The target is a DUF4440 domain-containing protein from Mesorhizobium sp., or possibly one domain of it: MLKDDRVTEMLASWRDYFNQRLPDLLLDLYSTDATFFGTSKSGLHRGASEIRSYFPSTYEVSFREWDVIPVASDSLLVIGTYVFGKDQPGGRDQLPARFSFVLRMDGGRLRILHHHSSLEPDG

The starting binder is a 116-residue nanobody (VHH), numbered sequentially rather than by an antibody scheme: QVQLVESGGGLVRTGGSLRLSCAASGSISSIALAKWYRQAPGLQREWIATIGRFLPSIYASSVEGRFTGSRENEETVYLYLNNLEPEDTAVYYCEVTFLSSLGSYWGQGTQVTVSS

Structure prediction before any mutation:
Amino acid sequence: MLKDDRVTEMLASWRDYFNQRLPDLLLDLYSTDATFFGTSKSGLHRGASEIRSYFPSTYEVSFREWDVIPVASDSLLVIGTYVFGKDQPGGRDQLPARFSFVLRMDGGRLRILHHHSSLEPDG
Amino acid sequence: QVQLVESGGGLVRTGGSLRLSCAASGSISSIALAKWYRQAPGLQREWIATIGRFLPSIYASSVEGRFTGSRENEETVYLYLNNLEPEDTAVYYCEVTFLSSLGSYWGQGTQVTVSS
Repeated sequence: MLKDDRVTEMLASWRDYFNQRLPDLLLDLYSTDATFFGTSKSGLHRGASEIRSYFPSTYEVSFREWDVIPVASDSLLVIGTYVFGKDQPGGRDQLPARFSFVLRMDGGRLRILHHHSSLEPDG
Repeated sequence: QVQLVESGGGLVRTGGSLRLSCAASGSISSIALAKWYRQAPGLQREWIATIGRFLPSIYASSVEGRFTGSRENEETVYLYLNNLEPEDTAVYYCEVTFLSSLGSYWGQGTQVTVSS
């Protein structure tokens, strides 16, 4: 599977902004016309205001694995898995999840056009 | 194995400048993100800058306008510290994320001391 340096930096930034509770910086990774299906809230979030309202989270994220699939001259699909973790009474909660990012070149850099996140199903 | 070395610290007078270096070595690929932190005695470690390759660099408000990051090459990042004040006295740390794995690595720190 292909690796892309721009994707790696974007995922690292997404993790850092998410974990540091910096939703304005996190939103800057998204296109202004982006759409988002989140893991924990129902419904499709459209555009900056609705996506902004999803964050911040009380969880931390760790990316596990991802692949990059070219889909058009200006667009990539990034598919993979990450884990959301949170300390709770009695131990650390861990929620494995799956993601898809559609990335589009916008203003000289890749931005998230669509983000889908869902929990891994139970065994 | 990866080694990460900060250097460039030292003693400088108020108003002076230093250039800190964060250099990666070993079998790992290019730096994706370099983050700079500092820790003064008795205080918690404070994030001060994130230096991107394809994304804009960002700075904490306490250092914005005085500190500037740059890339020397794929394995070395600089932080230029200008108009230093005694309050900038701290051990400065670099944390890097590599392009190949998203793994994070820390250096041992470099001391910056600003005299009045």

The site is mostly helical. It includes the target's Asp5, Thr8, Glu9, Ala12, Arg15 and Asp16, with Tyr17, Leu25, Asp28 and Leu29 nearby and strand residues such as Phe63, Trp66, Met105 and Leu110 alongside. All three CDRs of the nanobody reach it. Every structure and effect described here comes from computation, not from experiment. Each mutant is built on and compared with the working design, the best one so far.

A32H+L102F is predicted to weaken binding greatly. In the starting design, CDR1 Ala32 grazes the target's Thr8 and Glu9, while CDR3 Leu102 packs against its Ala12, Phe63 and Trp66. Both replacements add rings that may not fit, but the mutant cannot be placed reliably, so the cause is uncertain.

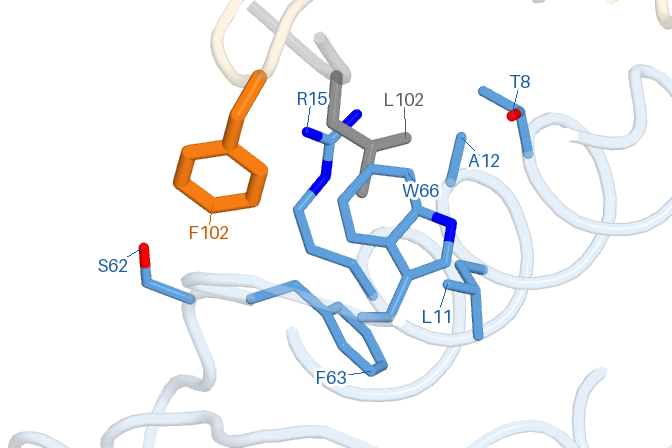
L102F, with the mutant overlaid on the earlier design's pose near target Ala12, Phe63 and Trp66; in all close-ups the old side chain is gray, the new one orange and the target's residues blue. In every panel, a dashed line is a polar contact in that particular model; a bond that most other predictions lack is treated as absent in the text.

L33Y+L55A comes out far behind in the prediction. CDR1 Leu33 originally rests on the target's Glu9 and Ala12, and CDR2 Leu55 on its Glu9, Leu29 and Arg109. Tyrosine could crowd the helix and alanine could leave a gap, though without a dependable model neither explanation can be checked.

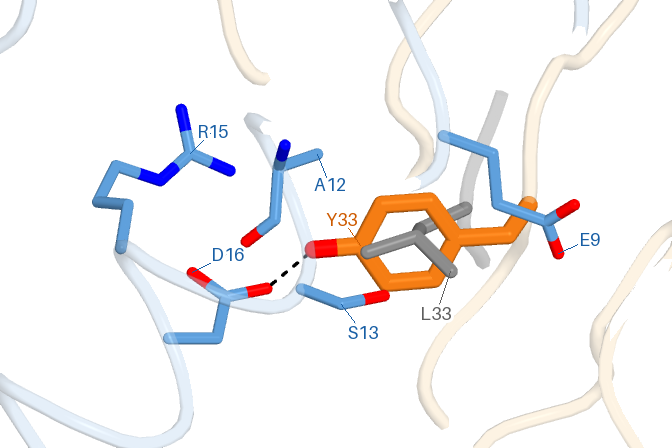
L33Y beside target Glu9, Ala12, Ser13 and Asp16.

A32H+S101V is predicted to weaken binding sharply, and its placement is unresolved. The binder's Ala32 and CDR3 Ser101 make only glancing contacts, the latter with target Trp66. Histidine at 32 is now common to two losses, which suggests limited room there, but it has not been tested alone.

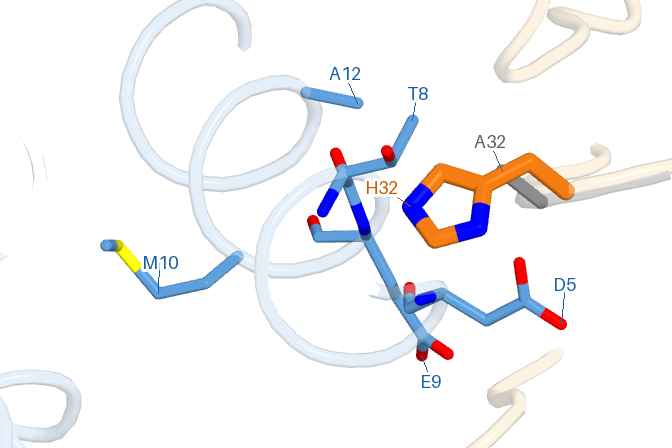
A32H, with the mutant overlaid on the earlier design's pose near target Thr8, Glu9 and Ala12.

L33S falls far behind in the prediction. This single mutation replaces the leucine lying against target Glu9 and Ala12 with a small polar residue, and no convincing complex remains. The hydrophobic bulk of the binder's Leu33 probably helps seat it on the helix or supports its neighbouring loops.

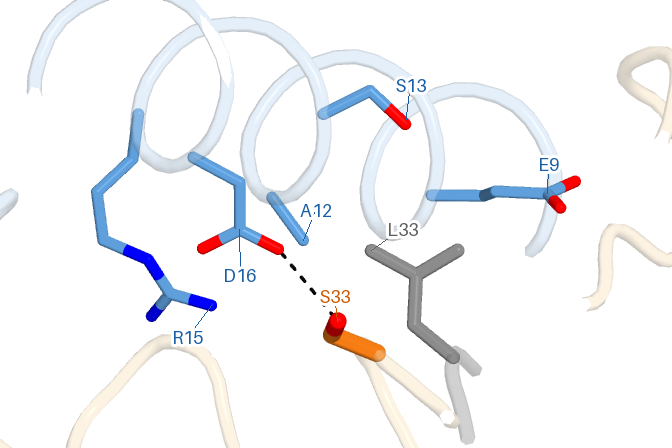
L33S near target Glu9, Ala12 and Ser13.

For G52P+F54N, the prediction is much weaker binding. In CDR2, Gly52 just brushes target Glu9, while Phe54 packs on target Asp5, Arg6 and Glu9 and forms a backbone hydrogen bond to Glu9. Proline may distort the loop, and asparagine gives up the aromatic surface. The model is too uncertain to distinguish these effects.

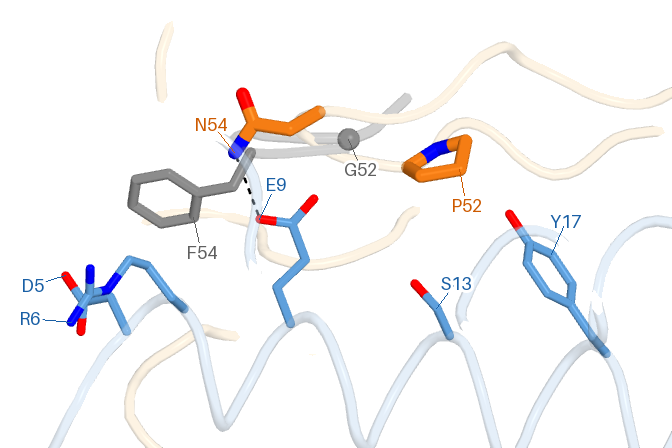
G52P+F54N with target Asp5, Arg6, Glu9 and Ser13.

L99Y+L102I also comes out far behind in the prediction, without a reliable binding mode. In CDR3, Leu99 originally packs on target Asp5 and Thr8, and Leu102 combines its hydrophobic contacts with a backbone hydrogen bond to target Arg15. Isoleucine preserves size but branches closer to the backbone, so shape may matter at 102, although the tyrosine could equally be responsible.

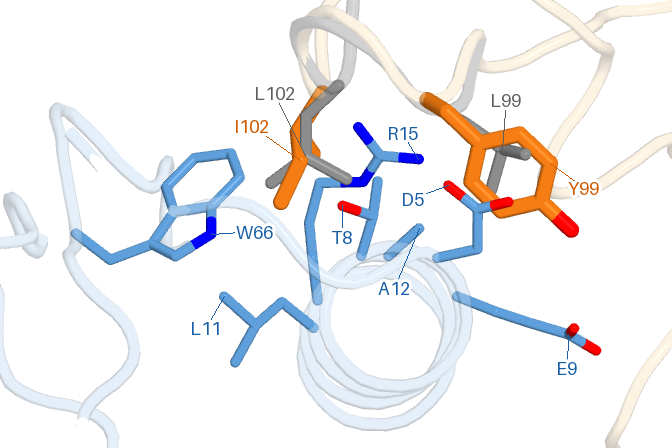
L99Y+L102I with target Asp5, Thr8, Ala12, Arg15 and Trp66.

S100G is predicted to strengthen binding. CDR3 Ser100 has no lasting contact with the target, whereas Gly100 forms a backbone hydrogen bond to target Thr8. The binder's Leu99 leaves Thr8 and packs on target Lys3 and Asp4, its Ala32 settles against Thr8, and its Leu33 loses contact with Glu9. Glycine's flexibility plausibly lets the loop lie more favourably along the helix. This mutant becomes the working design.

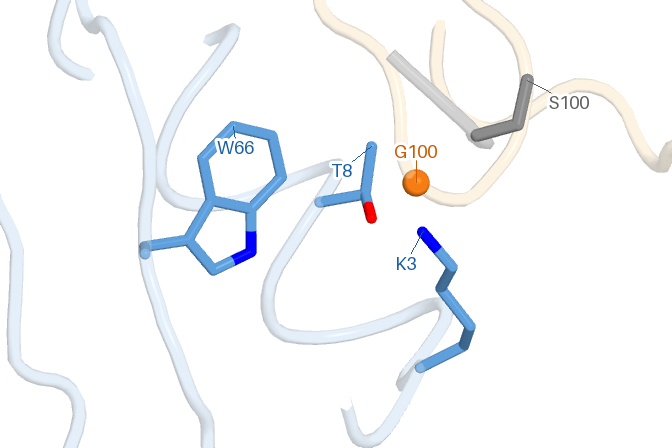
S100G near target Lys3, Thr8 and Trp66.

I58W leaves predicted binding about the same. CDR2 Ile58 packs on the target's Tyr17 and Leu25, and tryptophan keeps both while reaching Leu22. Elsewhere, the binder's Leu99 loses target Lys3. The extra hydrophobic surface brings no clear net benefit, and the mutation is not kept.

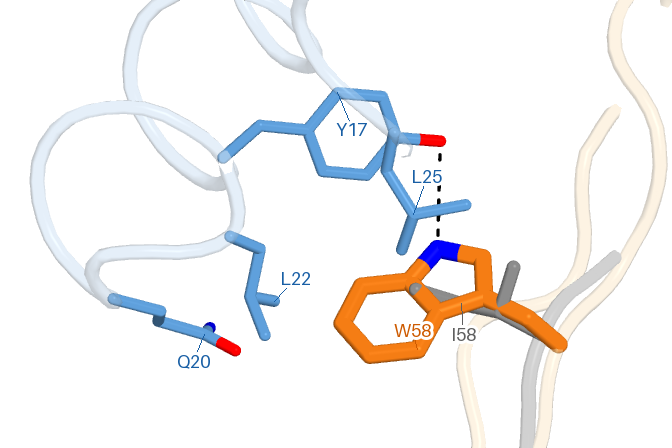
I58W with target Tyr17, Leu22 and Leu25.

L33R+R53L is predicted to weaken binding. The binder's Arg33 retains the contact with target Ala12, and adds a hydrogen bond to Ser13 and a salt bridge to Asp16. In CDR2, Leu53 keeps the backbone hydrogen bond to target Glu9 but cannot replace the salt bridge from Arg53 to Asp5. The binder's Phe54 also loses packing on Glu9, and its Leu99 on Lys3 and Asp4. The new polar contacts apparently fail to offset these losses.

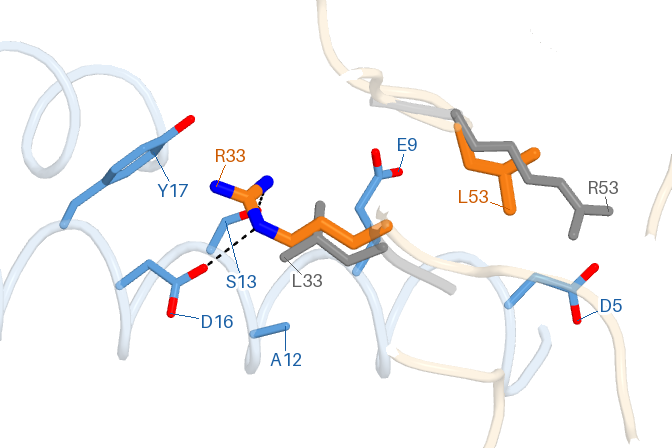
L33R+R53L with target Asp5, Glu9, Ala12, Ser13 and Asp16.

With L99I+G100N, the prediction is essentially level. The binder's Ile99 keeps target Asp5, loses Lys3 and Asp4, and takes over the backbone hydrogen bond to Thr8 as Asn100 gives it up and only skims Lys3. CDR3 thus seems able to hold Thr8 from either position. The working design retains Leu99 and Gly100.

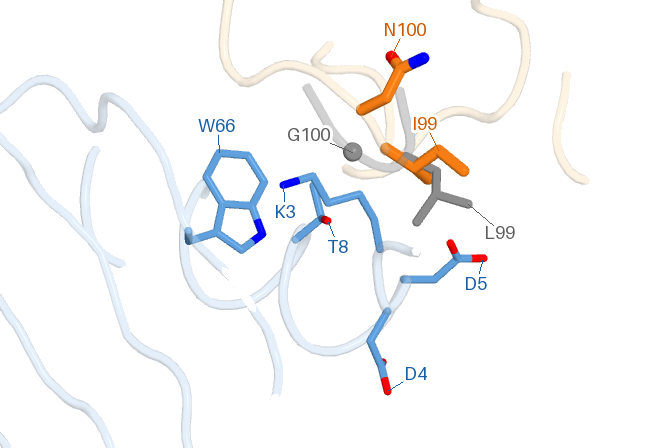
L99I+G100N with target Lys3, Asp4, Asp5 and Thr8.

S30M makes no appreciable difference to predicted binding. CDR1 Ser30 hydrogen-bonds to target Asp5 in the working design, and methionine reduces this to a faint contact. That bond appears dispensable, but the mutation offers no gain and is dropped.

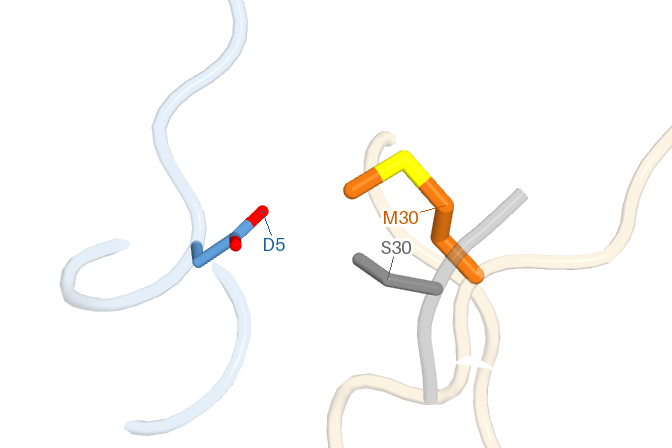
S30M beside target Asp5.

I58K+S101D comes out ahead in the prediction. The binder's Lys58 gives up target Tyr17, still packs on Leu25 and forms a salt bridge with Asp28. Lysine suits a spot where a hydrophobic residue adjoins an acid, since it has both a nonpolar stem and a charged tip. Asp101 loses the serine's slight contacts with target Thr8 and Trp66.

Elsewhere, the binder's Phe54 gains packing on target Met105 and a backbone-to-backbone hydrogen bond with Leu110, and its Leu55 trades Arg109 for Met10. Its Lys35 no longer sits near the like charge of target Arg15. The new salt bridge is a plausible contributor, but neither mutation is tested separately. Both enter the working design.

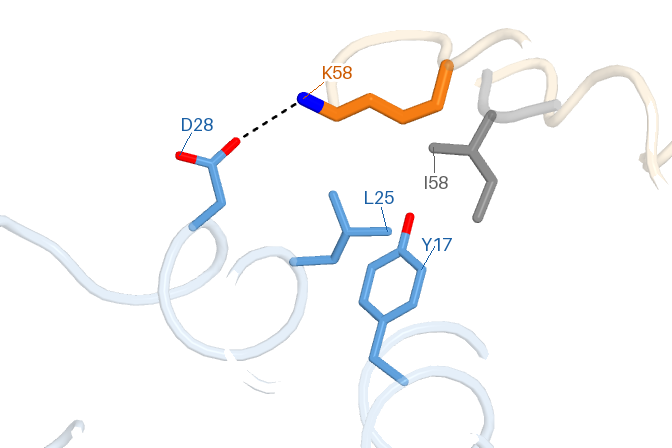
I58K with target Tyr17, Leu25 and Asp28.

F54D+L55Y is predicted to weaken binding substantially. The binder's Asp54 forms a salt bridge with target Arg6, but brings a negative charge close to Glu9 and loses the packing on Asp5, Glu9 and Met105, along with the backbone pairing with Leu110. Tyr55 keeps much of the leucine's packing and hydrogen-bonds to the backbone of target Leu110. The binder's Trp47 picks up target Gln20 and Leu22, while its Leu99 loses Lys3 and Asp4. Repulsion and the missing ring probably outweigh the added contacts.

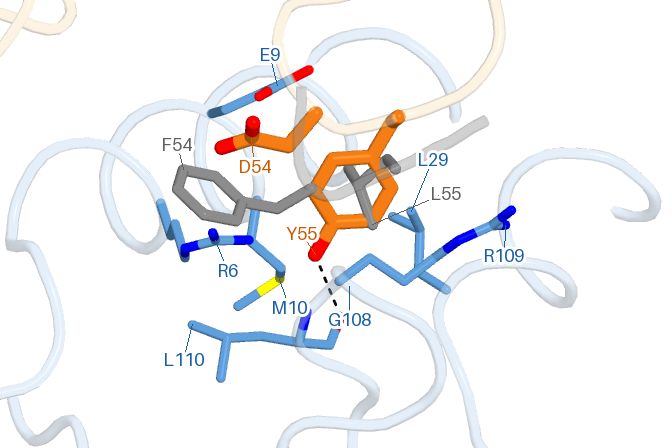
F54D+L55Y with target Arg6, Glu9, Met10, Leu29 and Leu110.

F54Y+L55P lands far behind in the prediction and yields no trustworthy complex. The binder's Leu55 had packed on target Glu9, Met10, Leu29 and Leu110, with a backbone hydrogen bond to Glu9. Proline lacks both its reach and its backbone NH, making it a likelier cause than the modest change from phenylalanine to tyrosine.

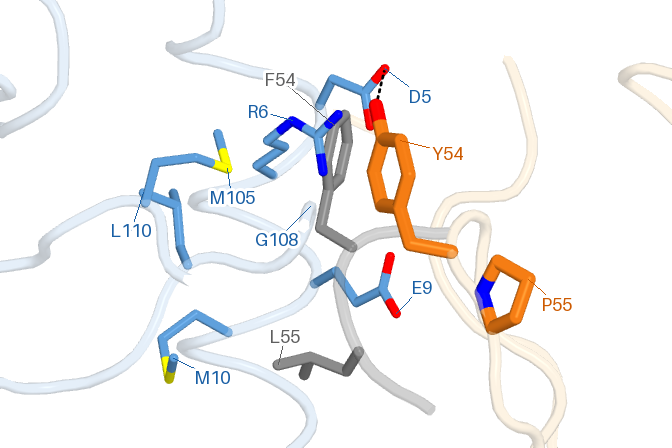
F54Y+L55P with target Arg6, Glu9, Met10, Met105 and Leu110.

L33S, applied to the current working design, is again predicted to weaken binding greatly. The binder's Leu33 now packs only on target Ala12, yet serine still leaves the complex unresolved. So small a contact hardly explains the loss, and a role in supporting the loops is possible.

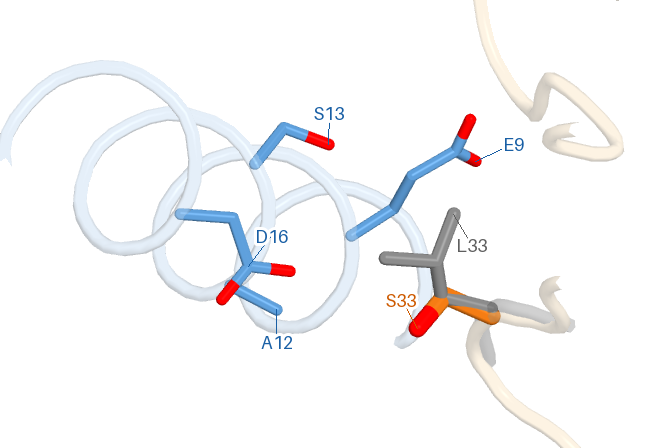
L33S, with the mutant overlaid on the earlier design's pose near target Glu9, Ala12 and Asp16.

F54Y+L99R is predicted to strengthen binding. The binder's Tyr54 preserves all the phenylalanine's contacts, which supports proline as the problem in F54Y+L55P. Arg99 keeps the packing on target Lys3, Asp4 and Asp5 and adds a salt bridge to Asp5, and the binder's Ser30 regains its hydrogen bond to that residue. A long, positively charged side chain suits this acidic spot, though the gain belongs to the pair. Both mutations are kept.

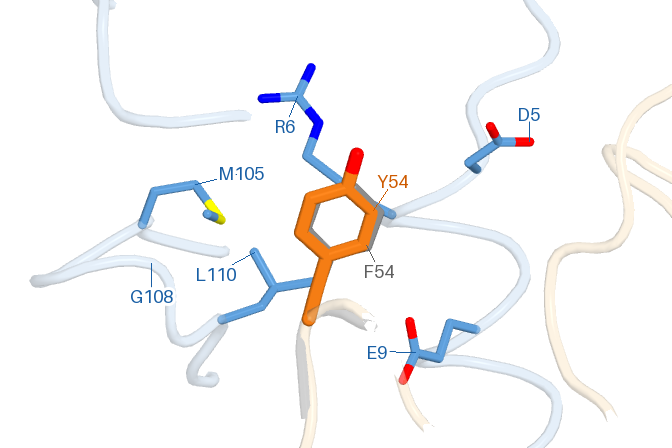
F54Y with target Asp5, Arg6, Glu9, Met105 and Leu110.

This last mutant is the best design overall. It carries F54Y+I58K+L99R+S100G+S101D, has a confidently modelled interface and comes out far ahead of the starting design in the prediction.

Its sequence is: QVQLVESGGGLVRTGGSLRLSCAASGSISSIALAKWYRQAPGLQREWIATIGRYLPSKYASSVEGRFTGSRENEETVYLYLNNLEPEDTAVYYCEVTFRGDLGSYWGQGTQVTVSS

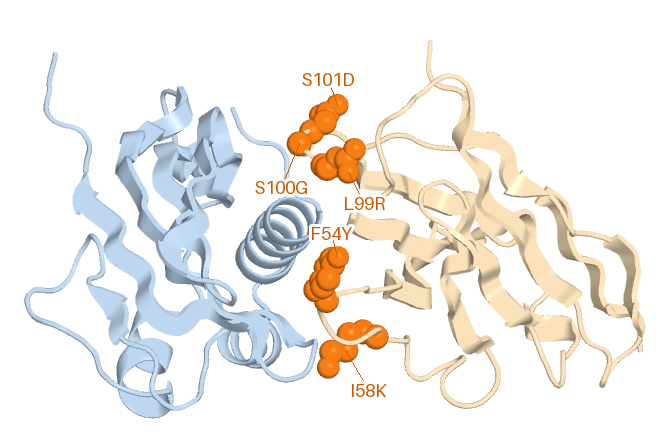
The final complex, with the target pale blue, the binder pale orange and the side chains that differ from the start shown as orange spheres.

For this target, the predictions favor positive charges facing its acidic residues: the binder's Arg53 and Arg99 at Asp5, Lys35 at Asp16 and Lys58 at Asp28. They also favor an aromatic ring at binder position 54, against target Asp5, Arg6, Glu9 and Met105, followed by Leu55 against Met10, Leu29 and Leu110, with the CDR2 backbone free to bond to Glu9 and Leu110. In CDR3, glycine does better than serine at 100, where the backbone meets target Thr8, and Leu102 covers the target's Leu11, Ala12, Phe63 and Trp66. Leucine is the best-supported choice at binder position 33.

The clearest change to avoid is serine at 33, while extra bulk at 30 or 58 brings no predicted gain. The predictions also count against histidine at 32, proline at 52 or 55, small polar or acidic residues at 54, and the loss of Arg53, Leu55 or Leu102, although those changes were tested only in pairs.